# Nanobody substitutions against a TorD family chaperone

The target is a bacterial molecular chaperone of the TorD family.

Target sequence: MVNEQTLNLLSAAAEWRLISLLLACPRGDWRPQIAALADEVRDEPLRRAAAAMALEASEGLYHTTFGPGGPAAPREVSHREYVVPGQSLAELLAYYEVFAFHSAIDEPPDHVAVEVDFMAYLCVKQAYAVSRGDQEQSDVAADAARRFVDDHLASIAEPLAKSLAGSGIAYLRLAADSLLRRVGPPRYVVPATGSALPVLLPDESSFACDAAIADDRLPGKPSR

Starting nanobody, numbered sequentially along the chain: EVQLLESGGGEVQPGGSLRLSCAASGFTISYSVNSWYRQAPGKQREWVSVILPSGRTFYAESVKGRFTISRDNAKNTLYLQMSSLRAEDTAVYYCARLQISGDGTKSASWGQGTLVTVKP

The two are predicted to dock like this:
């Protein structure tokens, strides 16, 4: 007998997967996938987004919107001003490796569609654990999902929704709004928390050339 | 007690090669995400390369084809083999450890760095 928690987690997974596909480049045979997911989802804004995508979407529109010079940036690193370059990518790759996640979306690991697809994947992992009576493992995966949102996905959701709000592209606006409602606003990550690689602010780091650092010397003579 | 100790830095001519080492203690390097970063004078620290527990490797575009990250699990040591060195590779090189547990908890450690100078 499938319990209610398992069904709720699978429903959440379908919602995350639909958001991911709405925000992915519409390549290949995407129309049947969107239609099938919209039939599984009860959330009205997401159902409207799917219907709007069927009318509006094209690869050309996507590239005009998210490509160079477009109004919206689909990658996390574009929204992280004070993070050492490569840190977010290393953290994302570590998350994906630990959970054996391989995205079917041909985009960088920090693309919003890939990060949202990982949320769908974690919901399925939680549902599977619950269906086997392993509530502890489901709770552990749920903790990982919350931390992933706080550390990564939340940095994209609000800026993306703001960028798309005036775009006139209904399906993307509805998808970005649906993402923001689930994820919330950006979280400030304090560099000294010990939960991530150190974050160095450009103006507050010791990046200025220092002869003591560059030429650290033998402590020989009293005078230096 | 987690410690990372870099070595192998020094002066080298353009086109030369160096191998950096990072001896790890207090954890098993093959179960961690291990990275090299560098910081040139007056610049932000930048990511250079990463090796995942699976053994998969990734590189910054500026070093791809010239640098190779590797590890020796028996010695618990991370390496960066640098070839075709250029003046712009002059920096303090840091190894770093990132570990994500199954509940998403992160651990992060840095070495003290080793200086690489590419002299014209």
């Amino acid at each position: 007998m499938v319990n209610e928690q398992t069904l709720n987690l699978l429903s959440a997974a379908a919602e995350w997967r639909l958001i991911s596909l709405l925000l992915a480049c519409p390549r290949g045979d995407w129309r049947p996938q969107i239609a099938a997911l919209a039939d599984e989802v009860r959330d009205e804004p997401l159902r409207r987004a799917a219907a709007a995508m069927a009318l509006e979407a094209s690869e050309g529109l996507y590239h005009t919107t998210f490509g160079p010079g477009g109004p919206a940036a689909p990658r996390e690193v574009s929204h992280r001003e004070y993070v050492v370059p490569g840190q977010s990518l290393a953290e994302l790759l570590a998350y994906y490796e630990v959970f054996a996640f391989h995205s079917a979306i041909d985009e960088p690991p920090d693309h919003v569609a890939v990060e949202v697809d990982f949320m769908a994947y974690l919901c399925v992992k939680q549902a599977y654990a619950v269906s086997r009576g392993d509530q502890e493992q489901s709770d552990v995966a749920a903790d990982a999902a919350r931390r992933f949102v706080d550390d990564h996905l939340a940095s994209i959701a609000e800026p993306l929704a703001k960028s798309l709000a005036g775009s006139g592209i209904a399906y993307l606006r509805l998808a970005a709004d649906s993402l923001l409602r689930r994820v919330g606003p950006p979280r400030y990550v304090v560099p000294a928390t010990g939960s991530a690689l150190p974050v160095l602010l450009p103006d507050e780091s010791s990046f200025a050339c220092d002869a003591a650092i560059a030429d650290d010397r033998l402590p020989g003579k009293p005078s230096r | 007690e987690v410690q990372l100790l870099e070595s192998g830095g020094g002066e080298v001519q353009p086109g030369g090669s160096l191998r950096l080492s990072c001896a790890a203690s207090g954890f098993t390097i093959s179960y961690s995400v291990n990275s090299w970063y560098r910081q040139a004078p007056g610049k932000q620290r930048e990511w250079v390369s990463v090796i995942l527990p699976s053994g998969r490797t990734f590189y910054a575009e500026s070093v791809k084809g010239r640098f190779t990250i590797s590890r020796d699990n028996a010695k618990n040591t991370l390496y960066l083999q640098m070839s075709s060195l250029r003046a712009e590779d002059t920096a303090v090189y840091y190894c770093a450890r990132l570990q994500i547990s199954g509940d998403g908890t992160k651990s992060a450690s840095w070495g003290q760095g080793t200086l690489v100078t590419v002299k014209p």

All structures and outcomes here come from computation, and none has been measured experimentally.

## The CDR2 contact

The first trial puts tyrosine in place of the binder's Leu52, which rests against target Leu93. The variant ranks worse than the starting design. It has no reliable modelled pose, but a larger ring with a polar tip probably fits poorly where two leucines meet.

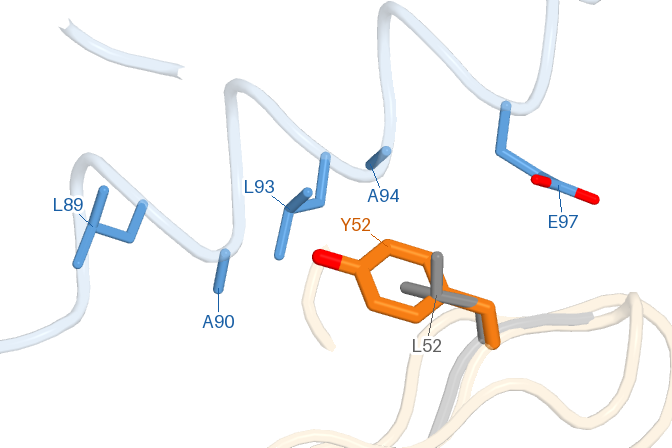
Tyrosine (orange) in place of binder Leu52 (gray), with target residues including Leu93, Ala94 and Glu97 in blue. Dashes in these pictures mark polar contacts in a single prediction; the description keeps to bonds found in a majority of the models.

## CDR3 against the target's helices

Next comes threonine in place of binder Gly102, which only grazes target Val98, Phe99, Val140 and Ala144. Predicted affinity is essentially unchanged, so glycine stays. The pose shifts and binder Trp47 meets target Val84, but threonine makes the same faint contacts as glycine, suggesting that its side chain adds little.

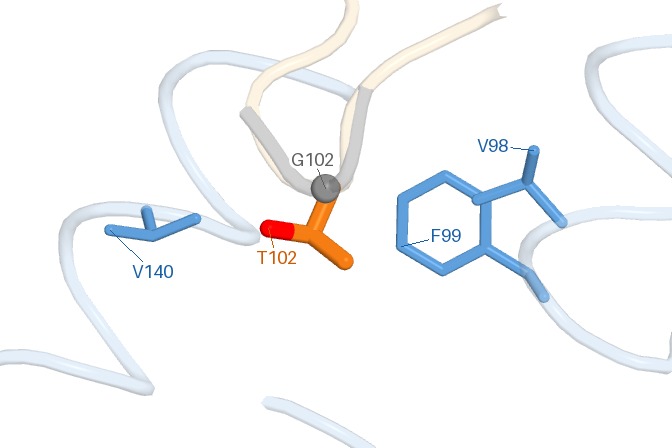
Threonine in place of binder Gly102, beside target Val98, Phe99 and Val140.

Histidine in place of binder Leu98 alters a side chain that lies against target Glu91. The result is a predicted loss. No dependable pose emerges; leucine may suit the nonpolar stem of the glutamate better than a polar ring does.

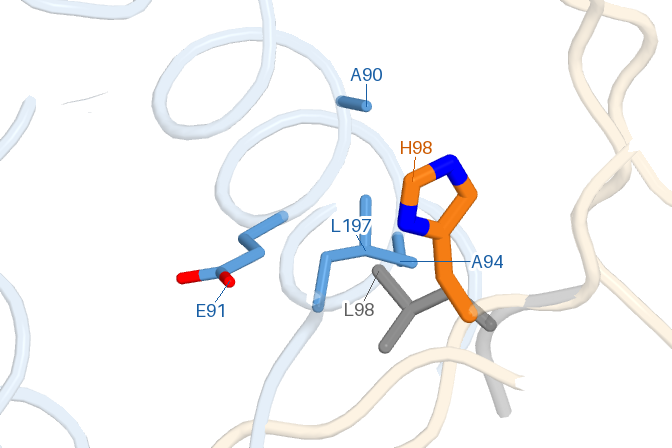
Histidine in place of binder Leu98, near target Ala90, Glu91 and Ala94.

The backbone of binder Gly104 hydrogen-bonds to target Tyr95. Tyrosine in place of this glycine is expected to hurt. Its contacts cannot be assigned with confidence, though the loop plausibly needs glycine's small size or backbone freedom to make that bond.

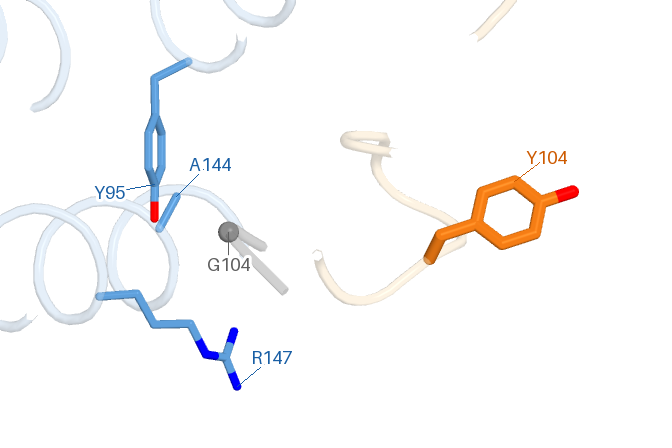
Tyrosine in place of binder Gly104, with target Tyr95, Ala144 and Arg147.

Another trial puts arginine in place of binder Lys106, which lies along target Tyr95 and forms salt bridges with target Glu91 and Asp151. Predicted affinity decreases, and the complex is not confidently modelled. Since the charge is preserved, arginine's broad, flat end may be a poorer fit between the acids than lysine's compact amine.

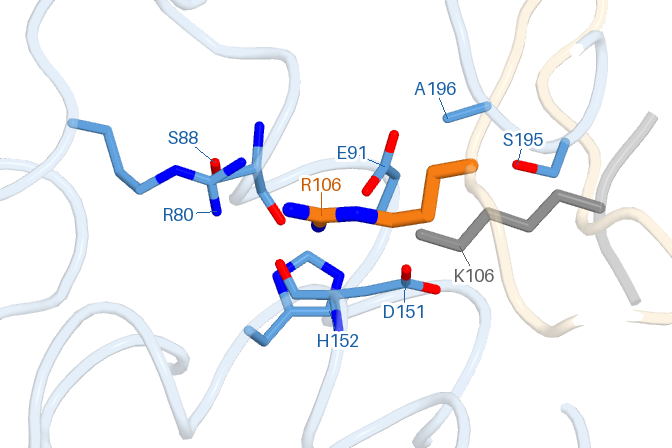
Arginine in place of binder Lys106, near target Glu91, Asp151 and His152.

Binder Ile100 nestles against target Ala94 and Tyr95. With threonine in place of Ile100, the design ranks worse. There is no trustworthy pose to inspect, but the shorter, more polar side chain would be expected to cover this hydrophobic patch less well.

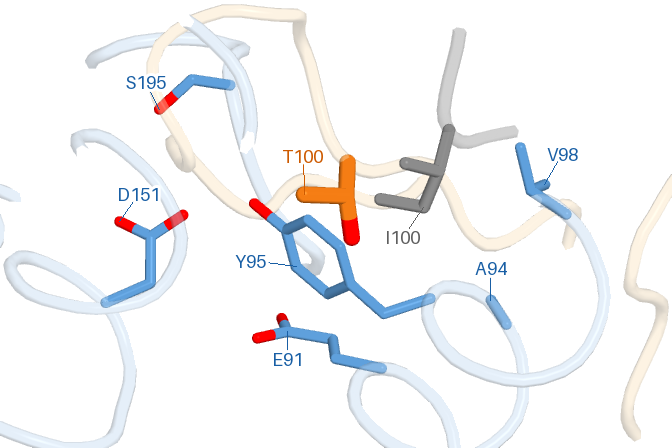
Threonine in place of binder Ile100, beside target Ala94, Tyr95 and Val98.

Glycine in place of binder Lys106 revisits the side chain that spans target Glu91, Tyr95 and Asp151. The substitution is predicted to be harmful, leaving the start as the best design so far. Although the pose is uncertain, glycine can form neither salt bridge. Together with the arginine result, this suggests that both lysine's charge and its shape matter.

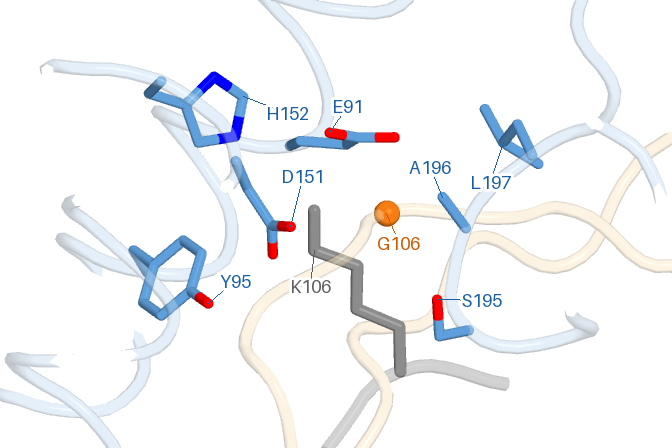
Glycine in place of binder Lys106, with target Glu91, Tyr95 and Asp151.

## The CDR3 tip around target Ala144 and Arg147

Glutamate in place of binder Thr105 changes a residue that hydrogen-bonds to target Arg147. Predicted affinity increases, and this becomes the best design so far. The glutamate only brushes Arg147, while a shift in pose brings binder Leu98 against target Ala94. With no salt bridge from the new side chain, the gain may owe more to how the loop settles than to charge pairing.

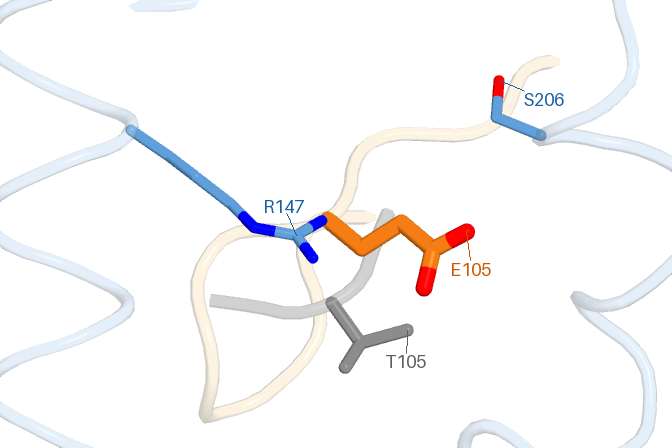
Glutamate in place of binder Thr105, near target Arg147 and Ser206.

With Glu105 carried forward, the next substitution is serine in place of binder Gly102, which lightly touches target Phe99, Val140 and Ala144. This variant ranks worse and is set aside. It yields no reliable pose, and glycine's slight contacts do not explain the loss.

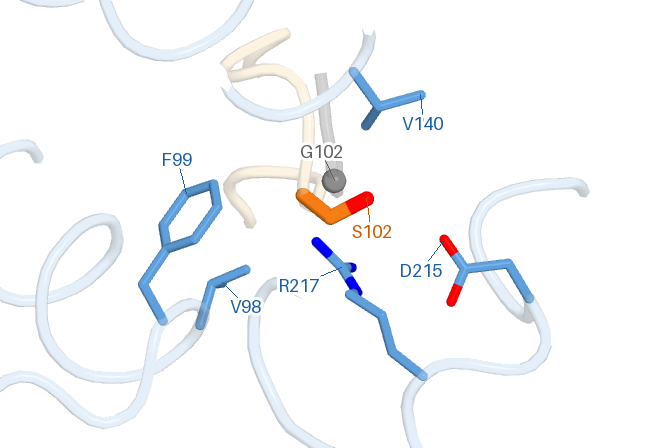
Serine in place of binder Gly102, beside target Val98, Phe99 and Val140.

Aspartate in place of binder Glu105 shortens the acid that skims target Arg147. A large predicted loss follows, with no convincing pose. Negative charge alone is evidently insufficient here, and a carboxylate held closer to the backbone might disturb the loop's shape.

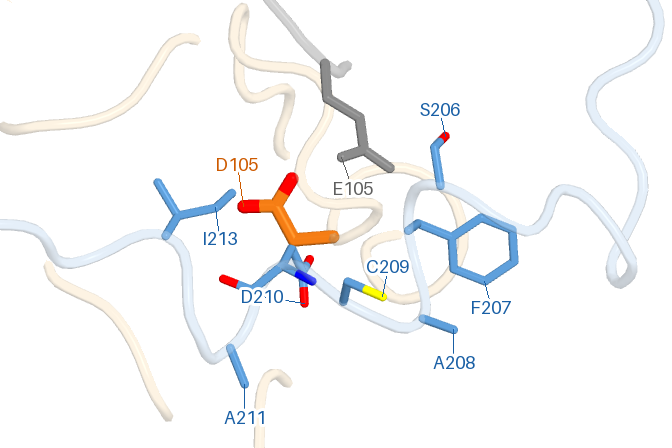
Aspartate in place of binder Glu105, with target residues including Ser206, Phe207 and Asp210.

The following trial puts tryptophan in place of Gly104, the binder residue whose backbone bonds to target Tyr95. Predicted affinity decreases sharply. The new contacts are unknown, but tryptophan and tyrosine together suggest that this part of the loop cannot accommodate a bulky ring.

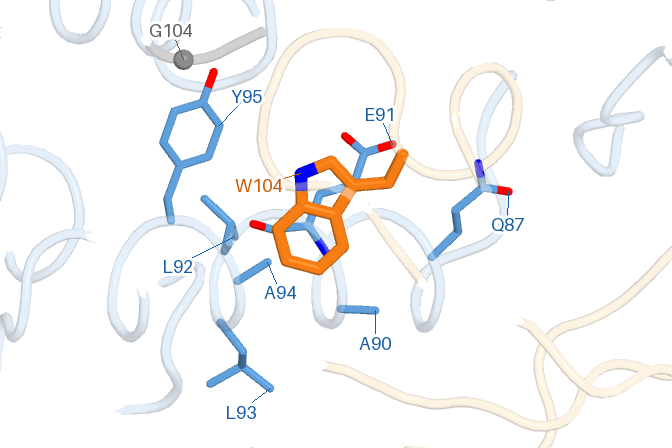
Tryptophan in place of binder Gly104, with target residues including Glu91, Ala94 and Tyr95.

Glycine in place of binder Glu105 removes the side chain at the fringe of target Arg147. The change is predicted to be harmless but no improvement, so Glu105 remains. Glycine also just reaches Arg147. In the shifted pose, binder Tyr37 meets target Val84, binder Trp47 makes a backbone hydrogen bond with target Pro85, and binder Asp103 forms a salt bridge with target Arg147. Glutamate's charge thus seems dispensable, and its earlier gain may have come from removing the branched threonine.

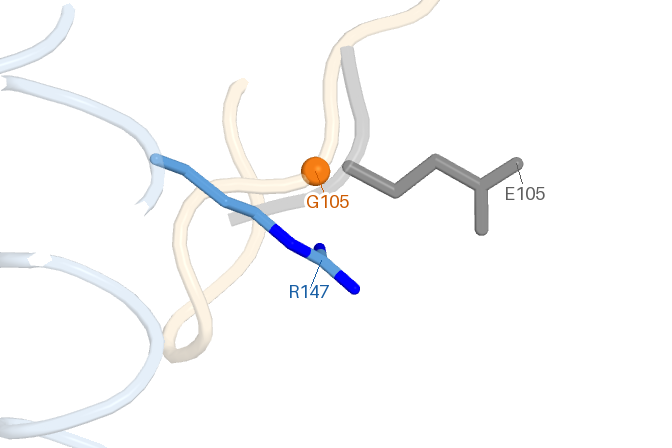
Glycine in place of binder Glu105, beside target Arg147.

## The flank and tip of CDR3

Binder Ala108 has no consistent contact with the target. Tyrosine in place of Ala108 brings a large predicted gain and joins Glu105 in the best design so far. The tyrosine lies against target Gln87 and Glu91 and hydrogen-bonds to both. As the pose adjusts, the binder's framework residues Tyr37 and Arg45 meet target Val84, and its Trp47 forms a backbone hydrogen bond with target Pro85. The ring probably spans a gap that alanine cannot, offering both a packing surface and a hydroxyl to polar partners.

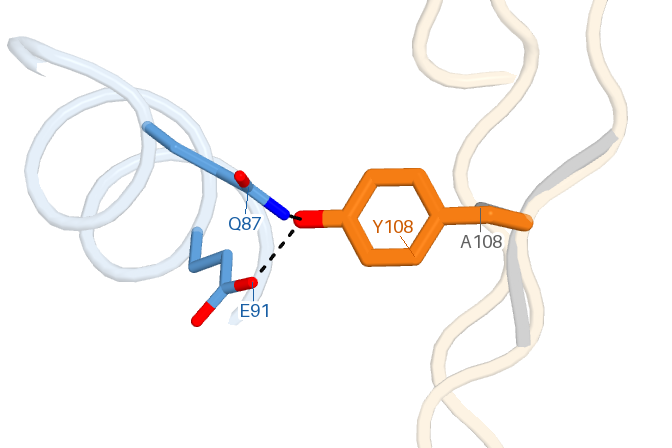
Tyrosine in place of binder Ala108, with target Gln87 and Glu91.

Serine in place of binder Gly102 is now tried with Tyr108 present, where the glycine still sits at the edge of target Phe99, Val140 and Ala144. The ranking hardly moves, and glycine is kept. Serine makes the same marginal contacts in a shifted pose. The contrast with its earlier loss may mean that an interface anchored by Tyr108 tolerates more at the loop tip.

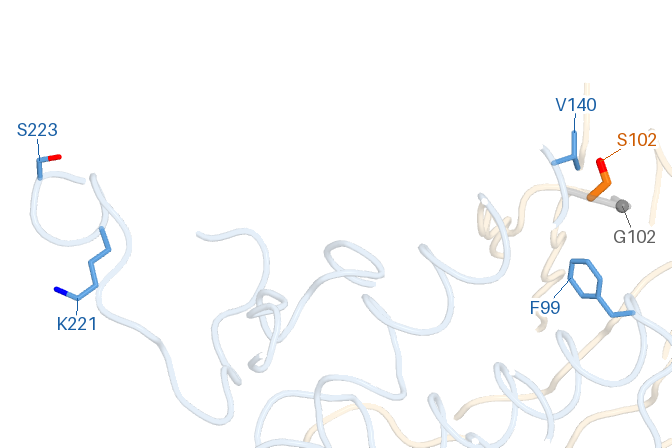
Serine in place of binder Gly102, near target Phe99 and Val140.

## The CDR1 contact

Serine in place of binder Val33 changes a side chain that presses on target Ala94. The design ranks better, and the substitution is kept. The pose shifts, and serine makes only glancing contact with Ala94. The contacts do not explain the gain, though a smaller residue might let the neighbouring loops seat more comfortably.

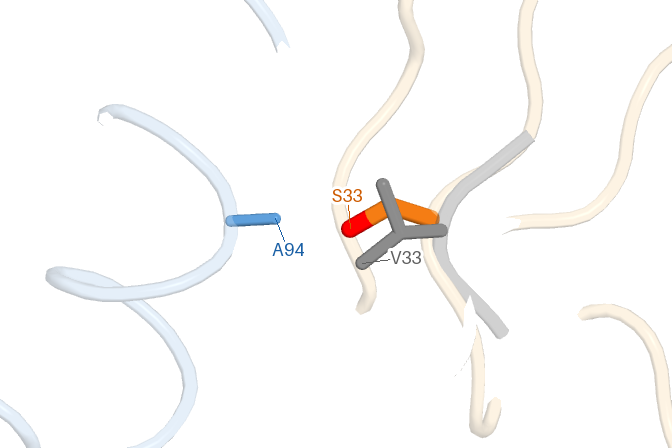
Serine in place of binder Val33, beside target Ala94.

## The whole interface

The best design overall carries Ser33, Glu105 and Tyr108. It ranks far better than the start, and its interface is predicted with confidence.

Final sequence: EVQLLESGGGEVQPGGSLRLSCAASGFTISYSSNSWYRQAPGKQREWVSVILPSGRTFYAESVKGRFTISRDNAKNTLYLQMSSLRAEDTAVYYCARLQISGDGEKSYSWGQGTLVTVKP

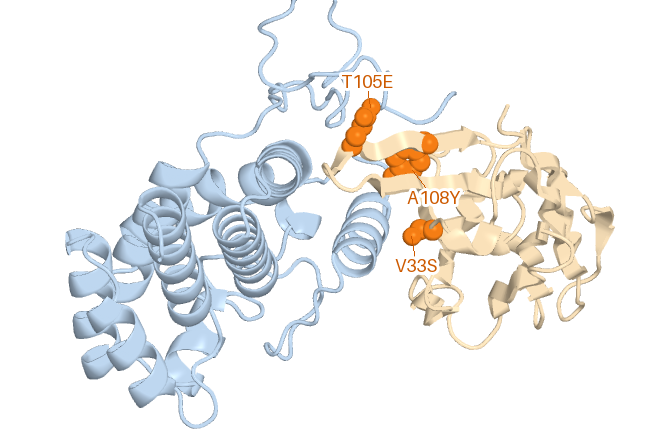
The final complex, with the target in pale blue, the binder in pale orange and the side chains that differ from the start as orange spheres.

The predictions favor a binder whose CDR3 grips the target helix running through Gln87, Glu91, Ala94 and Tyr95. On the binder, this means tyrosine at 108 for packing and hydrogen bonds, lysine at 106 to bridge target Glu91 and Asp151, and aliphatic side chains at 98 and 100. Glycine is preferred at 104, glutamate or glycine at 105, and serine over valine at 33. Neither substitution tried at 102 offers a predicted gain.

Outside CDR3, binder Leu52 and Phe58 cover target Leu93, binder Ser54 hydrogen-bonds to target Glu97, and the framework around Tyr37 and Trp47 holds the target loop from Val84 to Gly86. Of these binder positions only 52 is varied, so the importance of the others rests on the modelled structure alone, as does that of the salt bridge from binder Asp103 to target Arg147.

The predictions argue against giving the binder bulky rings at 104, tyrosine at 52, histidine at 98 or threonine at 100. They also caution against assuming that like charges are interchangeable: arginine at 106 is expected to hurt, and aspartate at 105 to hurt badly.